# A two-helix minibinder for a CBS domain protein

How does a small protein grip a surface that is both greasy and charged? This site, on a CBS domain-containing protein from Nitrososphaeria, mixes hydrophobic helix faces with arginines. Burying the first is rewarding, while burying the second without a partner is costly. All the structures and binding effects here are computed, and none has been measured.

The target sequence: MHDDKTTSVTSIMTPPPHETADRSDNVDTIIRTMTMKNKGSVVILNELKHPVGIITERDIVRRLVFESKDPKLTFVSEIMSSPLISLNDDAYIYDAAFVMTKYSIRRLPIIKDNILLGIVTATDLARRMYEENRKDPCLHAIARARFLEKTA

The starting binder: EKILFIFFKIFQFILFAVKFIKALKEQLKNGDDDDDDEDLEELIEKFQEWLKELIEALEEMIKEEDDDDGQ

Predicted complex (target, then binder):
């Protein structure tokens, strides 16, 4: 179906720079970043610059606004999603698809040695799975055989 | 043996892809939206149509095997 080398998460991930914030920042800073950069999520780093969490717009609605918290007085660490769900750089795209399905997420950080290497999105993953397999010699032959049967 | 292995891998791919696409469609419905995912919705439709065609082709191949036995 496909070559393992062509299916690595690193071949489809979006590389840096990515929007990040410190876990000691206040949520107001994150909201400004999301709004100004038109980003739906921000990866949260600890003091050593290691990725430790993620905040999405949905987290802000559910954990800040619904709870009537003041964004200027609430630390990012209080509402972020942790522990961070991520994959290593040696993972395959099918591993990423499984994790996205299991945890109902559409953005998956790729981390090696506590460094954010990139983010795989559901769009990148779906595009690669569709394009790679549509051109697979085996699947192509099956589709061609059906075409010939229809025209005979 | 080799042909059976190929069919097994195709079946596994189809099952996995259908589940993944279904999960994404549910997330898009419930979600919300976010950024720019008009591209994702269009891609899902193309992928889903292609999977449908692949499934139909496999079903035709299996049906032809049964028809040979029924002769």
């Amino acid at each position: 179906m496909h070559d393992d080398k062509t299916t690595s998460v690193t071949s489809i991930m979006t590389p840096p720079p990515h929007e990040t914030a410190d876990r000691s920042d206040n949520v107001d800073t994150i909201i400004r970043t999301m709004t100004m950069k038109n980003k739906g999520s921000v990866v949260i780093l600890n003091e050593l610059k290691h990725p430790v969490g993620i905040i999405t717009e949905r987290d802000i609605v559910r954990r800040l606004v619904f709870e009537s918290k003041d964004p200027k007085l609430t630390f990012v660490s209080e509402i972020m999603s942790s522990p961070l769900i991520s994959l290593n750089d040696d993972a395959y795209i099918y591993d990423a698809a499984f994790v996205m399905t299991k945890y109902s997420i559409r953005r998956l950080p790729i981390i090696k040695d506590n460094i954010l290497l990139g983010i795989v999105t559901a769009t990148d993953l779906a595009r690669r799975m569709y394009e790679e397999n549509r051109k697979d010699p085996c699947l192509h032959a099956i589709a061609r055989a059906r075409f010939l049967e229809k025209t005979a | 043996e080799k042909i059976l292995f190929i069919f097994f891998k195709i079946f596994q791919f189809i099952l996995f892809a259908v589940k993944f696409i279904k999960a994404l469609k549910e997330q898009l419905k419930n979600g919300d939206d976010d950024d720019d995912d008009e591209d994702l919705e269009e891609l899902i439709e193309k992928f889903q149509e292609w999977l449908k065609e692949l499934i139909e082709a496999l079903e035709e191949m299996i049906k032809e095997e049964d028809d040979d036995d029924g002769q």

The binder has two helices joined by an acidic loop. Each mutant is built on the best design so far, the incumbent, and compared with it.

## The loop and the second helix

Changing Asp32 to Pro leaves the binder a stronger one, by prediction. Both versions of this loop residue only graze the target's Arg106, but the binder's Leu28 now rests on that arginine, and its Asp33 pairs with the target's Arg107. Proline may stiffen the loop in a useful shape. This mutant becomes the incumbent.

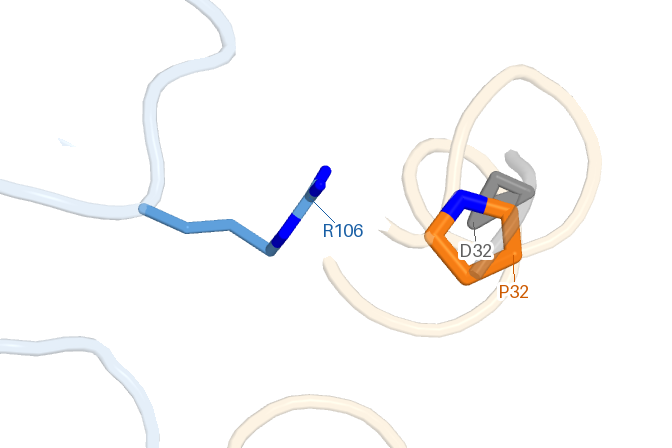
Asp32 to Pro beside Arg106, with the old side chain gray, the new one orange and target residues blue. In every panel, a dashed line is a polar contact in that particular model; the text follows the consensus of the predictions, so the two can differ.

With Lys9 to Leu, Asp39 to Glu, Phe47 to Met and Gln71 to Leu, the modelled hold on the target loosens. Glu39 gains a salt bridge to the target's Arg127, and Met47 keeps the old contacts with Met129 and Tyr130. However, the binder's Leu40 and Trp50 lose packing, which may outweigh the gain. The incumbent stays.

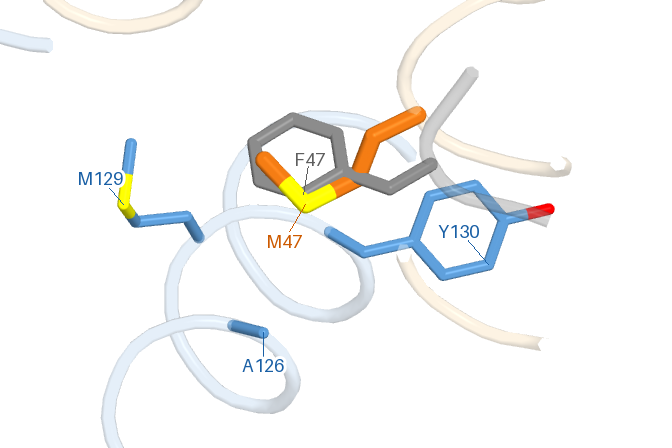
Phe47 to Met, with the target's Ala126, Met129 and Tyr130.

Our model suggests that Leu58 to Ala has little effect on recognition of the target. Leucine lies against the target's Ile142 and alanine hardly reaches it, so this second-helix contact seems dispensable. Leu58 is kept.

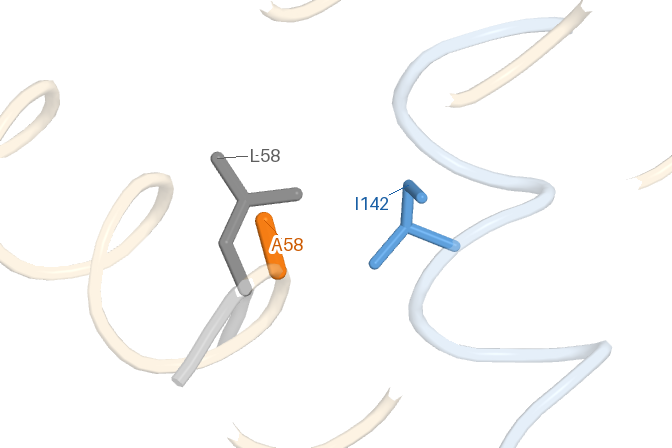
Leu58 to Ala beside the target's Ile142.

## The hydrophobic center and its edges

For Asp34 to Ala, Leu40 to Met, Leu43 to Met and Leu58 to Phe, the predicted verdict is strongly unfavorable. The model cannot place this mutant reliably, and it is dropped. In the incumbent, Asp34 pairs with the target's Arg107, while Leu40 and Leu43 cover the target helix from Ala122 to Tyr130, so several supports are disturbed together.

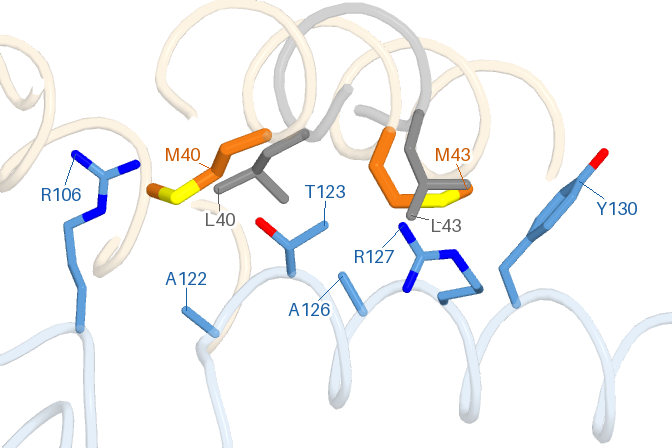
Leu43 to Met and Leu40 to Met, near the target's Ala122, Thr123, Ala126, Arg127 and Tyr130.

Phe20 to Met, Leu40 to Phe and Lys46 to Arg leave a binder predicted to be far weaker, with no dependable pose. The incumbent keeps Phe20, whose ring reaches from the first helix into a pocket of the target's Ala97, Met100, Leu125, Ala126 and Met129. A flexible methionine may fill it poorly.

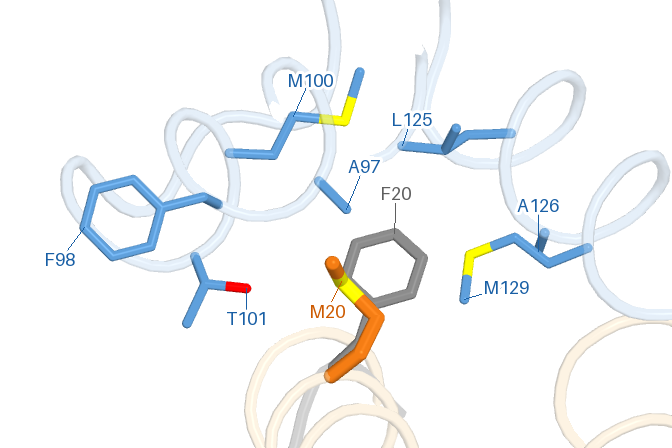
Phe20 to Met laid onto the earlier pose, among the target's Ala97, Met100, Leu125, Ala126 and Met129.

With Phe20 to Met, Pro32 to Glu and Leu40 to Tyr, the computed hold loosens drastically, and the placement is again uncertain. This rejected mutant also combines methionine in the pocket with a ring where Leu40 meets the target's Ala122 and Thr123, so the two suspects cannot be separated.

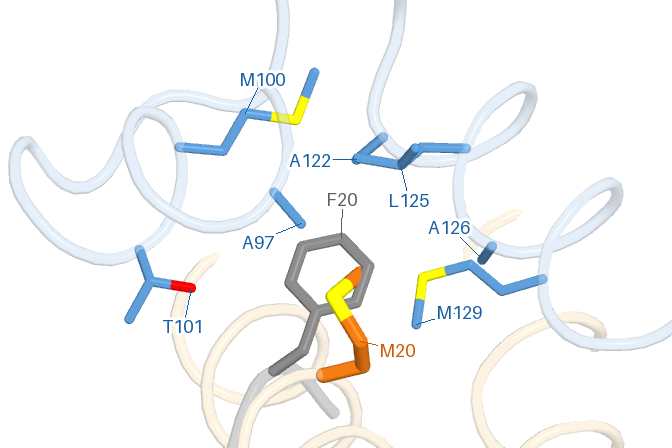
Phe20 to Met laid onto the earlier pose, near the target's Ala97, Ala122, Leu125 and Met129.

The model suggests that Leu28 to Phe, Asp35 to Val and Lys46 to Arg hinder recognition. Val35 finds new packing on the target's Asn38, Lys39 and Glu57, but Phe28 only brushes Arg106, where leucine sat firmly. The loop also loses polar contacts with the target's Arg107 and Thr123, perhaps a poor trade. None is kept.

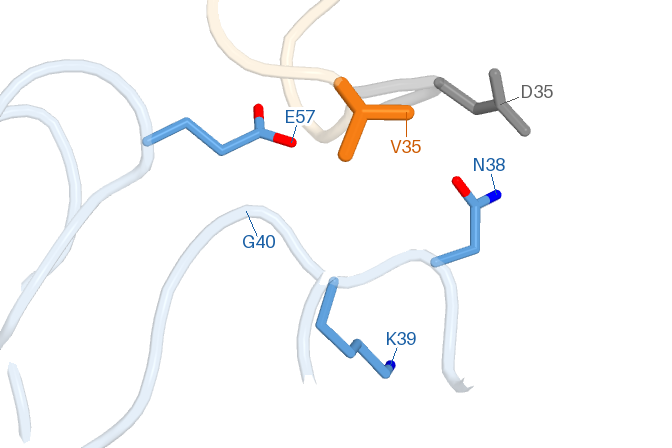
Asp35 to Val, with the target's Asn38, Lys39, Gly40 and Glu57.

Looking at Lys9 to Arg, Ala23 to Pro, Lys46 to Arg and Leu54 to Phe, the computed verdict is very unfavorable. No trustworthy pose emerges, and the incumbent stands. Ala23 sits against the target's Thr101, and proline, lacking a backbone NH, could distort the first helix there.

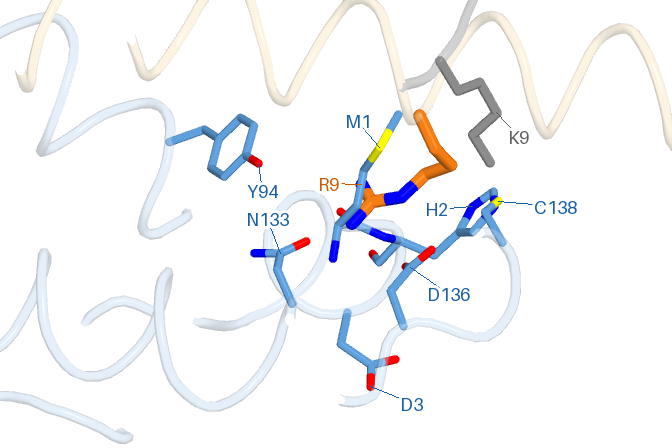
Lys9 to Arg laid onto the earlier pose, near the target's Met1, His2 and Asp3.

Ile10 to Leu, Gln27 to Gly and Leu54 to Met make for a weaker predicted binder and are discarded. Positions 10 and 54 both let go of the target's Leu139. Gly27 forms a backbone hydrogen bond to Arg106 but cannot replace glutamine's packing there and on Ser104.

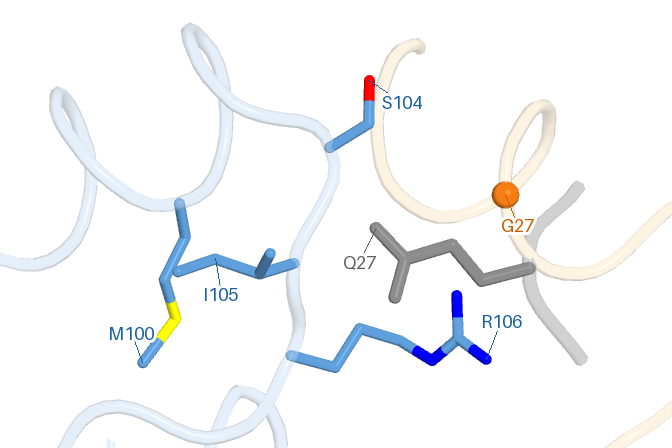
Gln27 to Gly, with the target's Met100, Ser104, Ile105 and Arg106.

With Phe13 to Leu, Phe20 to Trp, Asn30 to Trp and Glu60 to Trp, the modelled hold loosens greatly. Trp20 no longer touches the target's Ala97 or Met100, and the first helix loses contact with Tyr94 and Thr101, as though the larger ring displaces it. Trp60 gains packing but gives up a salt bridge to the target's Arg146. The incumbent remains.

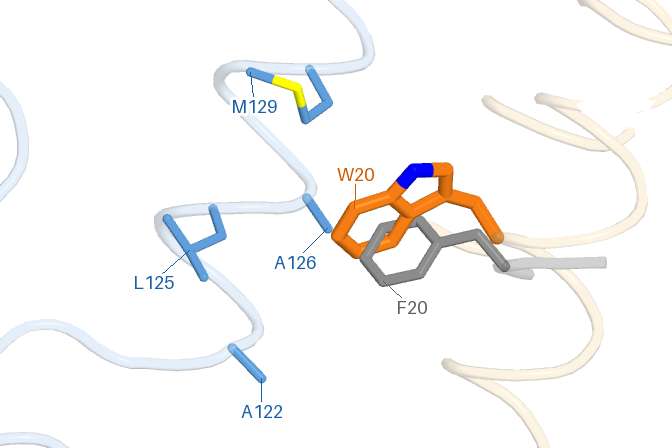
Phe20 to Trp, with the old binder laid onto the new pose, beside the target's Ala122, Leu125, Ala126 and Met129.

## Around the target's arginines

Our model suggests that Lys9 to Arg, Asp39 to Glu and Lys46 to Pro enhance recognition. Arg9 leaves the target's Met1, while Pro46 preserves contact with Tyr130. Glu39, longer than the unengaged aspartate, lies on the target's Thr123 and pairs with Arg127. That is an appealing explanation, although the same bridge appeared in a losing mutant. All three changes enter the incumbent.

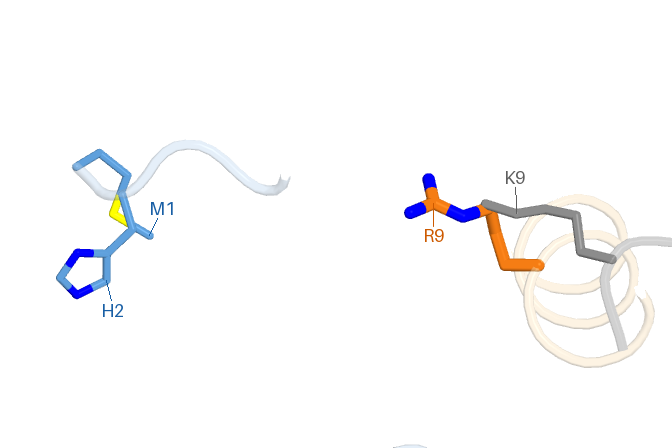
Lys9 to Arg, with the target's Met1 and His2.

For Gln27 to Ser, the predicted verdict is unfavorable. Serine still hydrogen-bonds to the target's Arg106, but loses glutamine's packing on Ser104 and its bond to the Met100 backbone. This lone change suggests that reach matters at this end of the first helix. Gln27 stays.

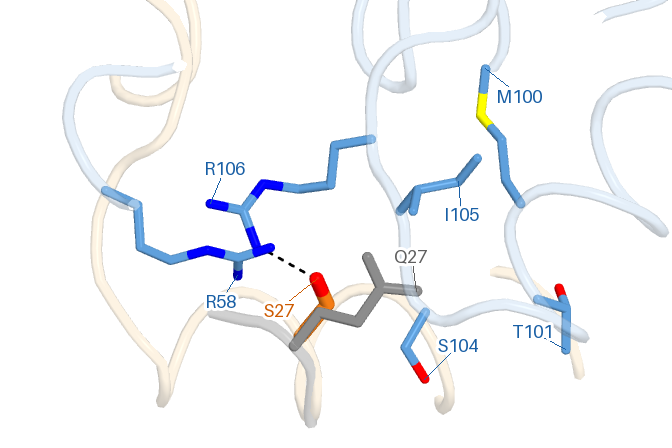
Gln27 to Ser, near the target's Met100, Ser104 and Arg106.

Ala23 to Ser, Asp33 to Thr, Asp36 to Tyr and Glu65 to His leave the binder weaker in the model, and are set aside. Thr33 hydrogen-bonds to the target's Arg106 but forfeits salt bridges to it and Arg58. Tyr36 abandons aspartate's hydrogen bonds to the target's Thr121 and Thr123. Removing loop acids plausibly hurts beside so much positive charge.

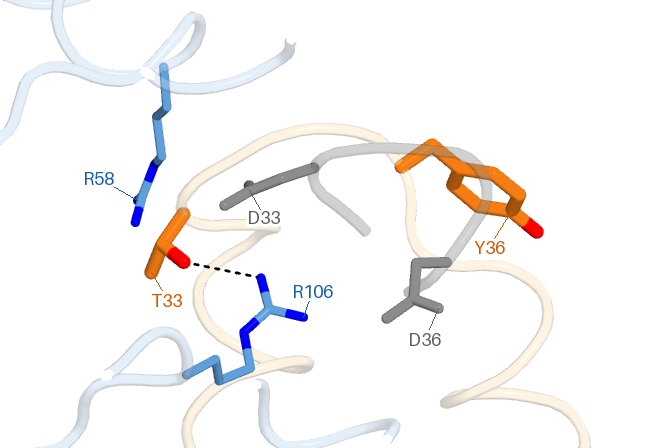
Asp36 to Tyr and Asp33 to Thr, with the old binder laid onto the new pose, near the target's Arg58 and Arg106.

With Ile3 to Arg, Asp33 to Pro and Asp34 to Glu, the predicted hold slackens. Glu34 maintains the bridge to the target's Arg107, and position 3 stays clear of the target. The likelier culprit is Pro33, which cannot pair with Arg58 or Arg106. The incumbent is unchanged.

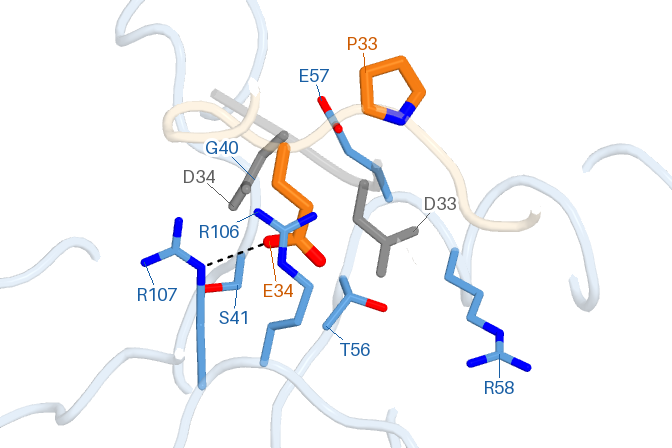
Asp34 to Glu and Asp33 to Pro, near the target's Glu57, Arg58, Arg106 and Arg107.

The model suggests that Ala17 to Asn, Gln27 to Met, Asp34 to Glu and Leu43 to Ile improve recognition. Asn17 hydrogen-bonds to the target's Asn133, where alanine made no steady contact. Met27 gives up glutamine's hydrogen bonds but keeps its reach, lying along the target's Ser104, Ile105 and Arg106. Glu34 still pairs with Arg107, and Ile43 trades Tyr130 for Thr123. The four are carried forward, with no way to divide the credit.

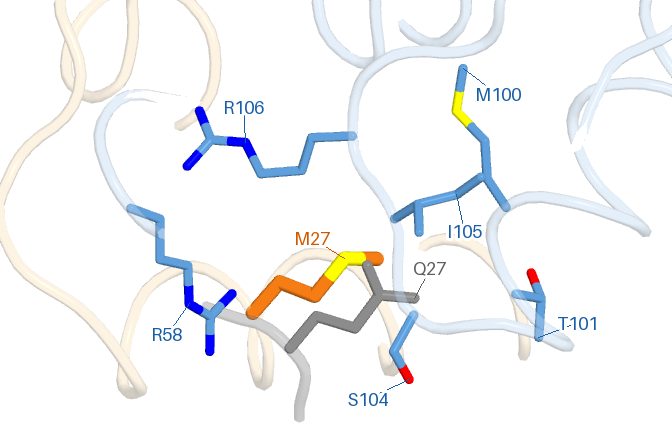
Gln27 to Met, with the target's Ser104, Ile105 and Arg106.

## The far end of the second helix

Looking at Trp50 to Asp, Leu54 to Tyr and Glu64 to Lys, the computed verdict is favorable. Asp50 exchanges tryptophan's broad packing for a salt bridge to the target's Arg134, and Tyr54 keeps the contact with Leu139. Lys64 turns a like-charge encounter with the target's Glu149 into a salt bridge. Better charge matching probably helps, and this mutant becomes the incumbent.

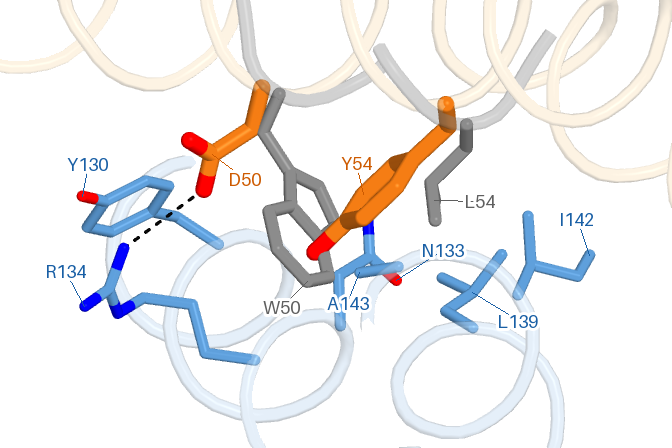
Trp50 to Asp and Leu54 to Tyr, near the target's Tyr130, Asn133, Arg134 and Leu139.

Tyr54 to Lys, Glu60 to Asp and Met61 to Gln yield a weaker binder, by prediction, and are not adopted. Lys54 leaves the target's Leu139 for Asn133 and Pro137, the shorter Asp60 misses Arg146, and Gln61 loses Ile142. Polar side chains appear to suit this greasy patch poorly.

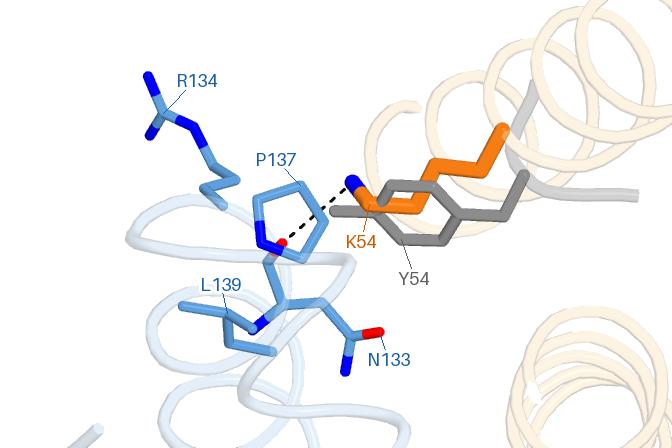
Tyr54 to Lys, with the target's Asn133, Arg134, Pro137 and Leu139.

## What the target wants

The best design is the one that introduced Asp50, Tyr54 and Lys64. It is predicted to bind far better than the start, with a confidently modelled interface.

Its sequence: EKILFIFFRIFQFILFNVKFIKALKEMLKNGPDEDDDEELEEIIEPFQEDLKEYIEALEEMIKKEDDDDGQ

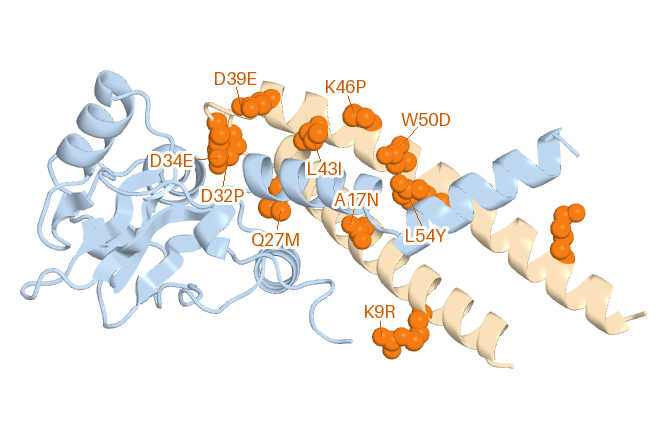
The final complex, with the target pale blue, the binder pale orange and side chains that differ from the start as orange spheres.

The predictions favor a hydrophobic center, with the binder's Phe20 in the pocket between the target's Ala97 and Met129, flanked by Phe16 and Phe47. Ala23 and Leu40 complete the fit, and position 27 needs a side chain long enough to reach the target's Ser104. Farther along, the binder's Tyr54 and Met61 cover Leu139 and Ile142, while Leu58 matters little.

Around that center, they favor matched charges. Acids at binder positions 33 to 37, following Pro32, face the target's Arg106 and Arg107. The binder's Glu39, Asp50 and Glu60 meet Arg127, Arg134 and Arg146 respectively, and Lys64 meets Glu149.

The models argue against replacing Phe20 or Leu40, shortening residue 27, or stripping acids from the loop. Of these, only the warning about position 27 rests on an isolated change; the others are inferred from mutants carrying several.